Shaping a Helical Minibinder for an HPt Domain

The target is an HPt domain-containing protein from Bacillota, and its sequence here may represent a single domain. HPt domains typically relay phosphoryl groups through a histidine in signaling pathways.

Target sequence: MVKRKMDIEAALSHLGGSKPLFDTLISGFYNQYSHVDDDIKKLLVTGNQEDARLLAHSIKGLSGNLGATELVEKSKALEVAIESDLNTKASDLKAFSKALNEVLEEIVRLLDEVDDAYEEWT

The site is largely helical. It includes the target's stretch from Leu15 to Tyr33, a second from His57 to Asn65, and Tyr118 and Trp121 near the C terminus. The binder has 90 residues and meets the site with its first two helices.

Starting binder: SRRRRLRLIFRLFRALERLAERAFDRSDDDDDEERVDQLEAFLLMAKELMRRLREAIDDADDDEDDRRIYRFYFRRLSELYDFFRRIRRR

Folding the sequences together gives this model.
């Protein structure tokens, strides 16, 4: 795959150049949000639209810090769709899920490169 | 080694403090998206570190001196997390 899903240099810049913080960010994102597309879907189905919007909004912000431009765009589109009182479009959630999974795949690859000191932590 | 791990924890805590300070100082008025984005990153990273510290505290094989140090950082990190969590809600 030629297309990069995360601009690592930009992400490090957001974190003051700290690789240990970057490792913590990607680990935290993977641990907490790897199923967030399902979480948003469940919130929408159960009528909890404001909670779904807030979650999409959080992913938009986190994606910016990850340097994940496409996930930012799809998170924003999803947030707008939820906000607009129109039925949330299946296509917006599908595009969000696709962008999310691509970022998660890159995070898995990056987690193989985590700092030795961070890996020693049990 | 244990000393390396403790140094890493200290450096991570200090880096998080600096990130939170930057997010706070960037505030304009009500709608600073960049500030909100950085607070989200801070809260996620702080929560992940607290999770790892909790696991270290709960490990029955750890030295009691280490457990006291982990509790110290957990409390300091928890206080910082709660403070900035309340700021984000605005």
């Amino acid at each position: 795959m030629v297309k990069r899903k995360m601009d690592i240099e930009a992400a490090l810049s957001h974190l003051g150049g700290s690789k240990p913080l970057f490792d913590t960010l990607i680990s935290g994102f993977y641990n907490q949000y790897s199923h967030v597309d399902d979480d948003i879907k469940k919130l929408l189905v159960t009528g909890n639209q404001e909670d779904a919007r807030l979650l999409a909004h959080s992913i938009k912000g986190l994606s910016g810090n990850l340097g994940a431009t496409e996930l930012v765009e799809k998170s924003k589109a999803l947030e707008v769709a939820i906000e607009s009182d129109l039925n949330t479009k299946a296509s917006d959630l599908k595009a969000f899920s696709k962008a999310l999974n691509e970022v998660l795949e890159e995070i898995v690859r990056l987690l193989d490169e985590v700092d030795d000191a961070y890996e020693e932590w049990t | 080694s244990r000393r390396r791990r403790l140094r890493l924890i200290f450096r991570l805590f200090r880096a998080l403090e600096r990130l939170a300070e930057r997010a706070f100082d960037r505030s304009d008025d009500d709608d600073d998206e960049e500030r909100v984005d950085q607070l989200e990153a801070f809260l996620l990273m702080a929560k992940e570190l607290m999770r790892r510290l909790r696991e270290a505290i709960d490990d029955a094989d750890d030295d009691e001196d280490d457990r006291r140090i982990y509790r110290f950082y957990f409390r300091r990190l928890s206080e910082l997390y709660d403070f900035f969590r309340r700021i984000r809600r605005r």

Every structure and every effect on binding described here is computed rather than measured. Each trial applies swaps to the parent sequence, the best design up to that point.

With the starting binder as the baseline, D37F + E40D lowers predicted affinity. In helix 2, Phe37 keeps the aspartate's contact with target Gly61 and its backbone hydrogen bond to Asn65. Glu40 hydrogen bonds to target Ser58 and rests against Leu62, whereas the shorter Asp40 only grazes Leu62. Lost reach may contribute, although the swaps are not tested separately.

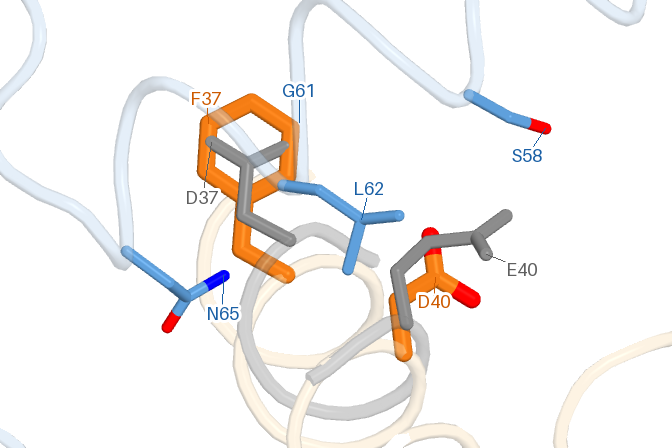
D37F + E40D near target Ser58, Gly61, Leu62 and Asn65, with old side chains gray, new ones orange and target residues blue. Here and below, any dashes link polar atoms that lie close in one sampled model; a bond that most other predictions lack is treated as absent in the text.

The predicted verdict on V36E + L44M is improved binding. Val36 scarcely reaches target His57, but Glu36 hydrogen bonds to it. Met44 takes over leucine's largely hydrophobic seat among target Leu25, Gly28, Phe29, Tyr33 and Leu62, and a backbone hydrogen bond to Gln32 appears. Either the polar contact or methionine's flexibility could help. This variant becomes the parent sequence.

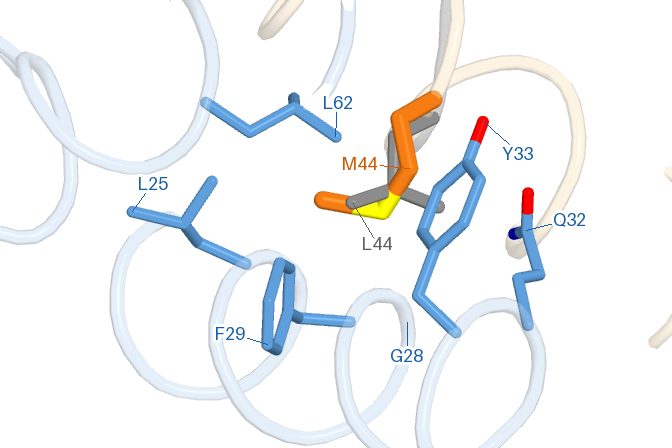
L44M among target Leu25, Gly28, Phe29, Gln32, Tyr33 and Leu62.

In the modeled complex, S1D + R4K + R5W is a strongly affinity-reducing change. At the binder's N terminus, Ser1 makes a backbone hydrogen bond and Arg4 a salt bridge to target Glu120, while Arg5 lies against Trp121. None of the replacements holds a lasting contact, and binder Leu8, Ile9 and Leu12 also lose contacts nearby. The start of helix 1 appears to release the target's C terminus.

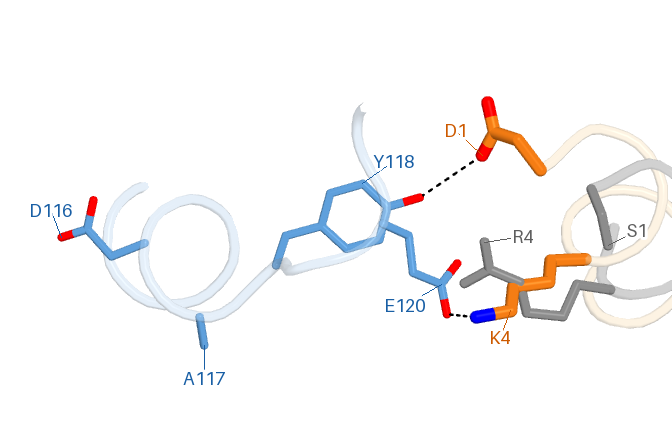
R4K and S1D near target Asp116, Ala117, Tyr118 and Glu120.

The computed affinity of E40M + M44V, compared with that of the parent sequence, is about the same. Met40 still lies against target Ser58 and Leu62 but gives up the hydrogen bond. The smaller Val44 leaves target Phe29 and Tyr33 while retaining Leu25, Gly28, Leu62 and the backbone bond to Gln32. The binder's links to target Glu120 also disappear, so none of these lost contacts seems indispensable. The parent sequence is retained.

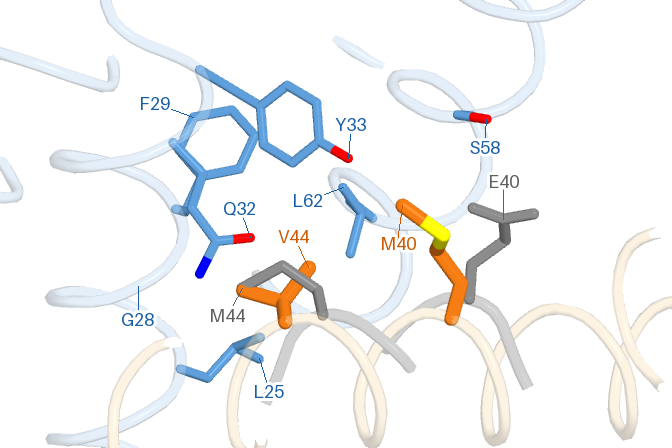
M44V and E40M with target Leu25, Gly28, Phe29, Gln32, Tyr33, Ser58 and Leu62.

With L12V + A15G + M44V, predicted binding improves. In helix 1, Leu12 contacts target Pro20, Leu21 and Tyr118, whereas Val12 meets Pro20 and Thr24. Gly15 retains only a trace of alanine's contact with target Leu21, and Val44 again withdraws from Phe29 and Tyr33. All three side chains shrink, which may let the helices settle more comfortably, but no single swap can be credited. These swaps join V36E in the parent sequence.

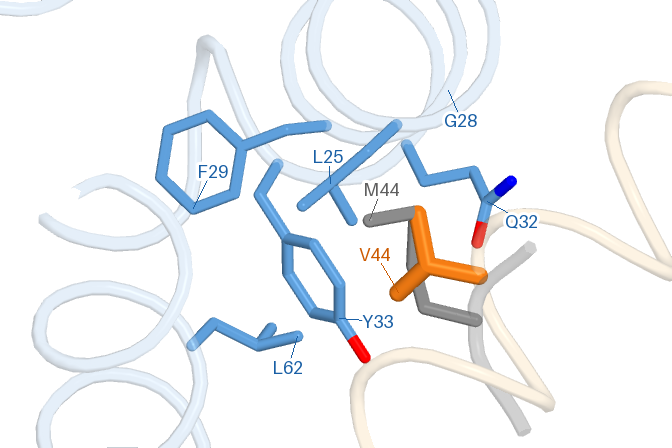
M44V among target Leu25, Gly28, Phe29, Gln32, Tyr33 and Leu62.

Against this new baseline, D37F + L53I leaves predicted affinity essentially level. Phe37 preserves the contacts with target Gly61 and Asn65 and spreads its ring over His57 and Lys60. Neither leucine nor isoleucine at binder position 53 engages the target consistently. The added aromatic contact brings no evident benefit.

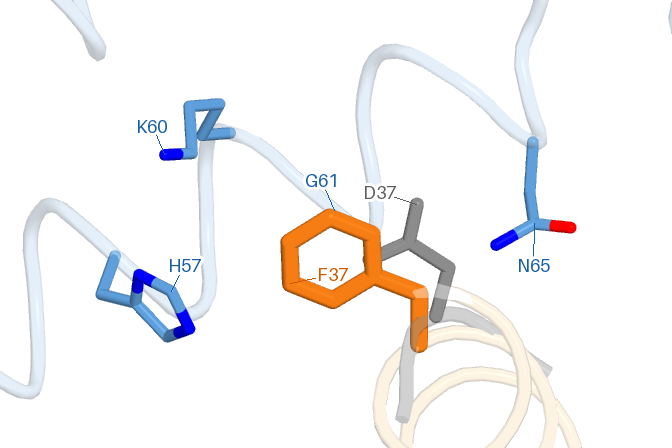
D37F beside target His57, Lys60, Gly61 and Asn65.

The modeled verdict on R4F + L16Y + R51D is greatly reduced binding. In the parent sequence, Arg4 hydrogen bonds to the backbone of target Tyr118 and leans on Trp121, Leu16 meets target Leu21, and Arg51 brushes target Ser27 and Asn31. The variant cannot be placed reliably on the target, so its contacts are unknown. Phenylalanine cannot supply arginine's hydrogen bond, but any of the swaps could be responsible.

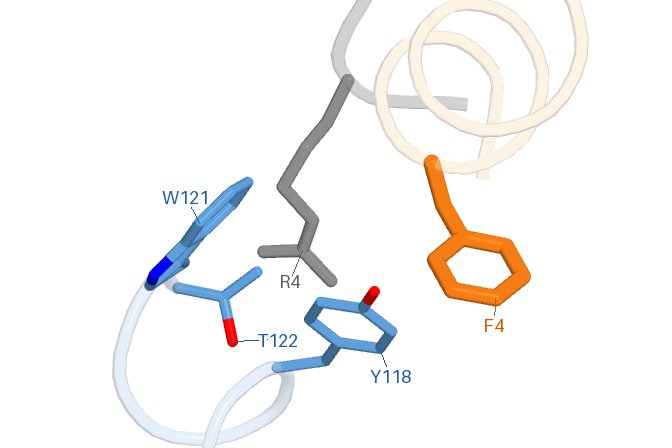
R4F, with the variant laid onto the parent sequence's pose, near target Tyr118, Trp121 and Thr122.

For the complex, L8A + E40I + M45L is predicted to be affinity-reducing. Ala8 loses leucine's contact with target Tyr118. Ile40 keeps target Leu62 but leaves Ser58, which bonds to binder Arg88 instead. Met45 in helix 2 spans target Leu15, Leu21, Thr24 and Leu25, and the branched Leu45 misses Leu15. Thinner packing at several points is a plausible cause.

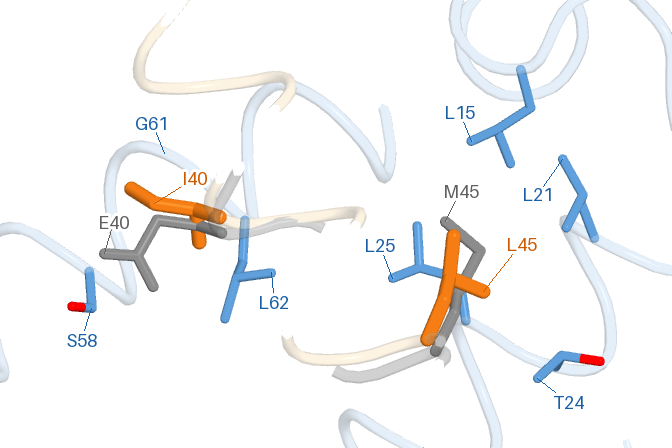
M45L and E40I with target Leu15, Leu21, Thr24, Leu25, Ser58, Gly61 and Leu62.

Relative to the parent sequence, the expected affinity of V12I + E36I + A41F is far lower. Ile12 meets target Pro20 and Thr24 just as valine does. Glu36 by now only skims target His57, and Ile36 has no persistent partner. Ala41 sits against target Asn65, while Phe41 also extends to Leu15 and Leu25. Added contacts do not explain a loss, though the ring may crowd a space suited to something smaller.

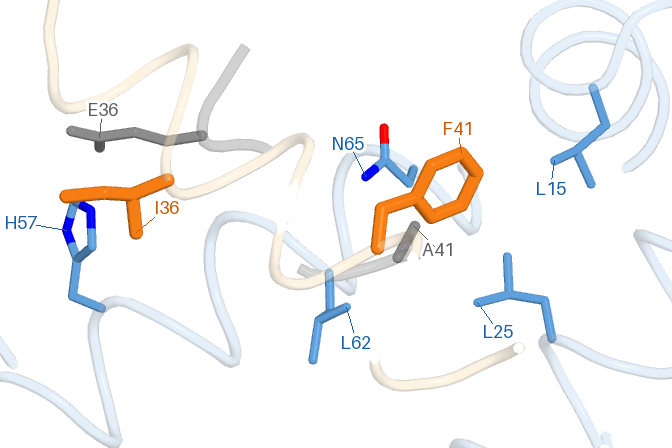
A41F and E36I near target Leu15, Leu25, His57, Leu62 and Asn65.

With E40R + M45V + R52L, modeled binding suffers badly. Arg40 reverses the charge and moves its hydrogen bond from target Ser58 to His57. Val45 falls short of target Leu15, and Leu52 trades arginine's hydrogen bond to target Thr24 for contact with Trp121. The salt bridge from binder Glu33 to target Lys60 also disappears, as does binder Leu16's contact with target Leu21. The damage appears to be spread across the interface.

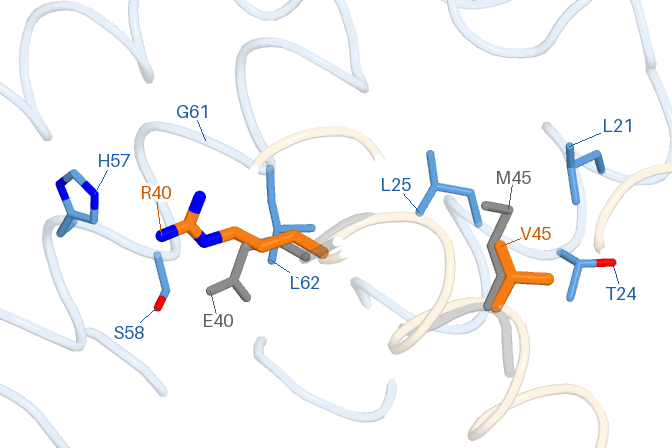
M45V and E40R with target Leu21, Thr24, Leu25, His57, Ser58, Gly61 and Leu62.

L8Q + D37F keeps predicted affinity near the baseline of the parent sequence. Gln8 lies against target Tyr118 as leucine does, suggesting that a polar side chain of similar size can serve here. Phe37 retains target Gly61 and the bond to Asn65, which uses the backbone and so need not depend on side-chain identity.

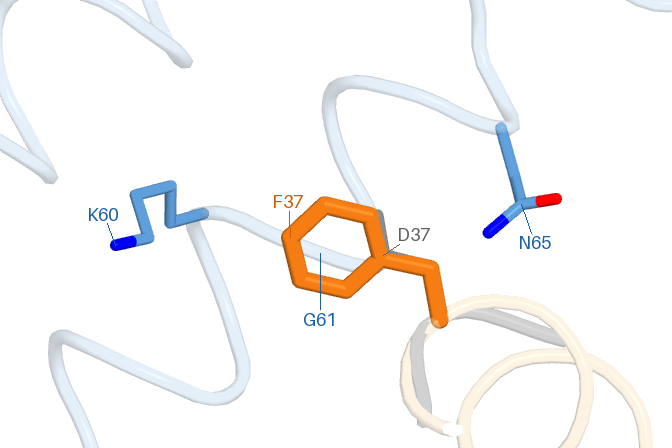
D37F beside target Lys60, Gly61 and Asn65.

The computed verdict on I9A + E48Y is reduced binding. In helix 1, Ala9 gains a contact with target Trp121 that Ile9 lacks. In helix 2, Glu48 lies along target Thr24, Ser27 and Gly28 and hydrogen bonds to Ser27 and Asn31. Tyr48 covers much of this patch but loses Thr24 and both bonds. A ring seems a poor substitute for a carboxylate facing hydroxyl and amide donors.

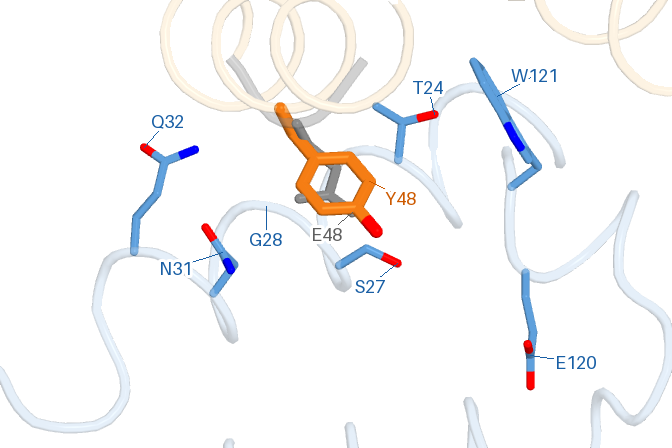
E48Y with target Thr24, Ser27, Gly28, Asn31, Gln32, Glu120 and Trp121.

In the predicted complex, D37F + M45V + R51F is an affinity-reducing change. Phe37 preserves the aspartate's contacts, while Phe51 loses arginine's faint touch on target Ser27 and Asn31. Val45 again misses target Leu15, and binder Leu16 leaves target Leu21. Since D37F is tolerated in other combinations, suspicion falls on the remaining swaps, particularly the shortened side chain at position 45.

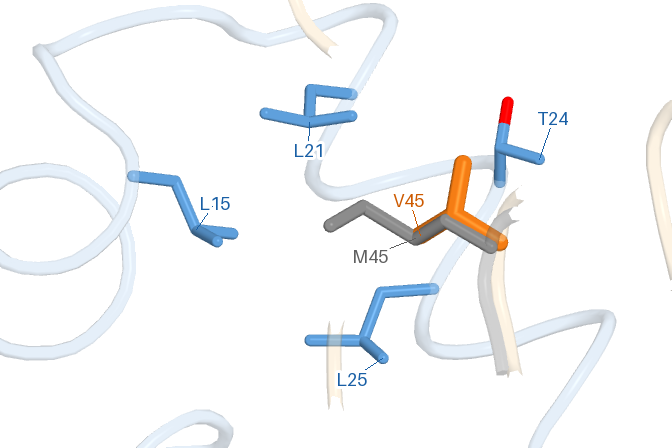
M45V near target Leu15, Leu21, Thr24 and Leu25.

The modeled affinity of M45I + E48F + R52L is lower than that of the parent sequence. Ile45, like leucine and valine, fails to reach target Leu15. Phe48 cannot hydrogen bond to target Ser27 or Asn31, and Leu52 exchanges the bond to Thr24 for contact with Tyr118 and Trp121. The new nonpolar contacts apparently do not repay these losses.

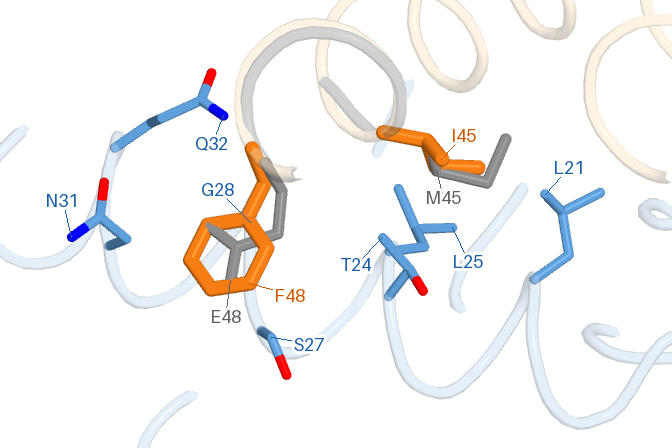
E48F and M45I with target Leu21, Thr24, Leu25, Ser27, Gly28, Asn31 and Gln32.

With D37S + E40D + A41V, predicted binding is largely unaffected. Ser37 retains target Gly61 and hydrogen bonds to Asn65. Asp40 keeps target Leu62 but loses Ser58, while Val41 adds Leu25 to alanine's contact with Asn65. Binder Met45 also loses target Leu15. Valine's added packing may compensate, so neither the Ser58 bond nor the Leu15 contact looks strictly required.

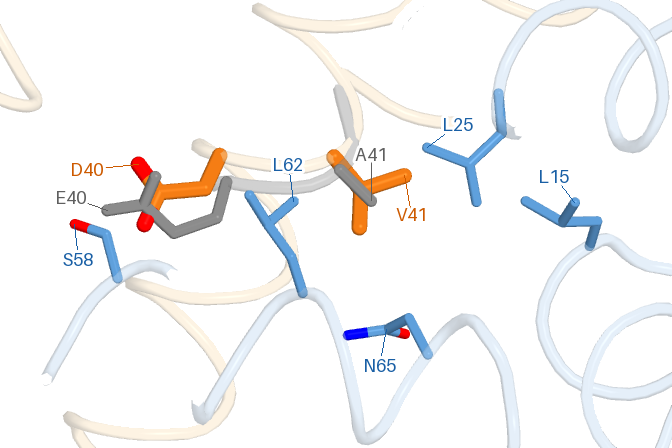
A41V and E40D near target Leu15, Leu25, Ser58, Leu62 and Asn65.

Taking the parent sequence as the baseline, L19V + E48F lowers computed affinity. Binder position 19 is marginal either way, with leucine grazing target Leu15 and valine grazing Leu21. Phe48 reaches target Tyr118 but again forfeits Thr24 and the hydrogen bonds to Ser27 and Asn31. Although binder Arg51 picks up a bond to Asn31, the loss of glutamate is the likelier cause.

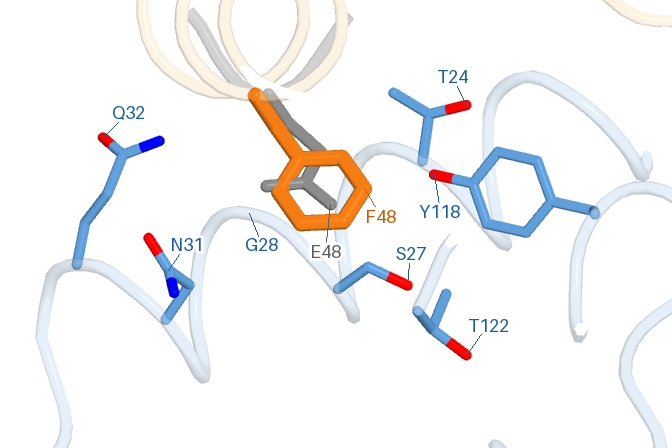
E48F with target Thr24, Ser27, Gly28, Asn31, Gln32, Tyr118 and Thr122.

The predicted verdict on R7K + L19P + K47N is sharply reduced binding. Binder position 7 stays clear of the target, and Asn47 adds a hydrogen bond to lysine's contact with target Gln32. Pro19 loses the slight contact with target Leu15, and the binder changes position on the target. Proline lacks the amide hydrogen needed for helical bonding, so distortion of helix 1 is a reasonable inference.

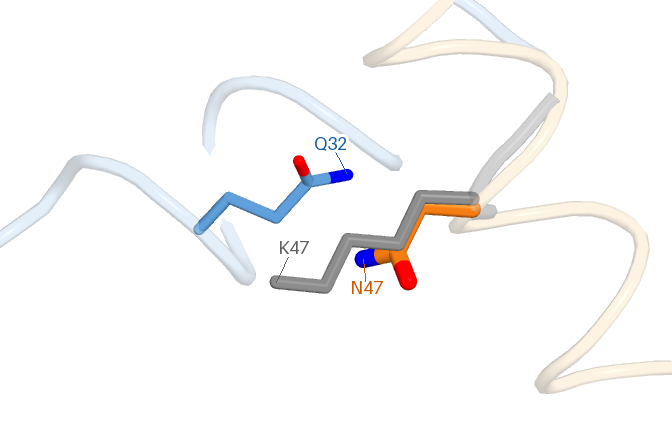
K47N beside target Gln32.

For the modeled complex, E34R + D37F is roughly affinity-neutral. Neither glutamate nor arginine at binder position 34 settles against the target. Phe37 keeps target Gly61 and Asn65 and again adds His57 and Lys60, without apparent reward. The parent sequence is retained.

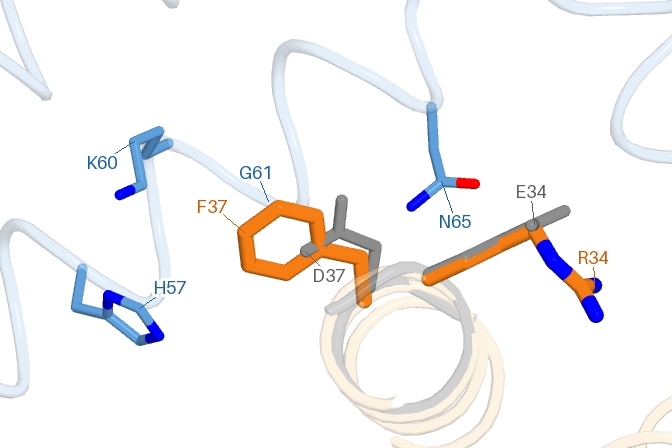
D37F and E34R near target His57, Lys60, Gly61 and Asn65.

The best design overall comes from the fifth trial and differs from the start by L12V + A15G + V36E + L44V. Its interface is predicted with confidence, and its computed binding is far better than that of the starting binder.

Final binder: SRRRRLRLIFRVFRGLERLAERAFDRSDDDDDEEREDQLEAFLVMAKELMRRLREAIDDADDDEDDRRIYRFYFRRLSELYDFFRRIRRR

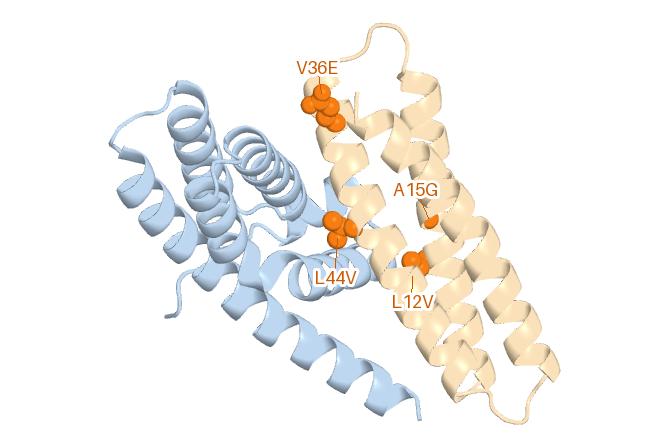
The final complex, with the target pale blue, the binder pale orange and side chains that differ from the start shown as orange spheres.

The predictions favor a binder whose helix 2 combines modest hydrophobic side chains with well-placed polar ones. Valine at position 44 suffices against target Leu25, Gly28 and Leu62, and unbranched Met45 reaches across Leu15, Leu21, Thr24 and Leu25. Glu48 supplies hydrogen bonds to target Ser27 and Asn31, and Arg52 one to Thr24. Position 41 appears to suit alanine or valine beside target Asn65. Glu40 fits target Ser58 and Leu62, although methionine and aspartate are tolerated in some combinations. Position 37 is permissive, and Glu33 pairs with target Lys60.

On helix 1, the predictions favor Arg4 against target Tyr118 and Trp121, leucine or glutamine at position 8, Leu16 against target Leu21, and the compact combination of Val12 and Gly15. They weigh against branched replacements for Met45, aromatic rings at positions 41 and 48, leucine at 52, replacement of Arg4, and proline within helix 1. Because every swap comes with others, these preferences are inferences, best supported where they recur, as at positions 45 and 48.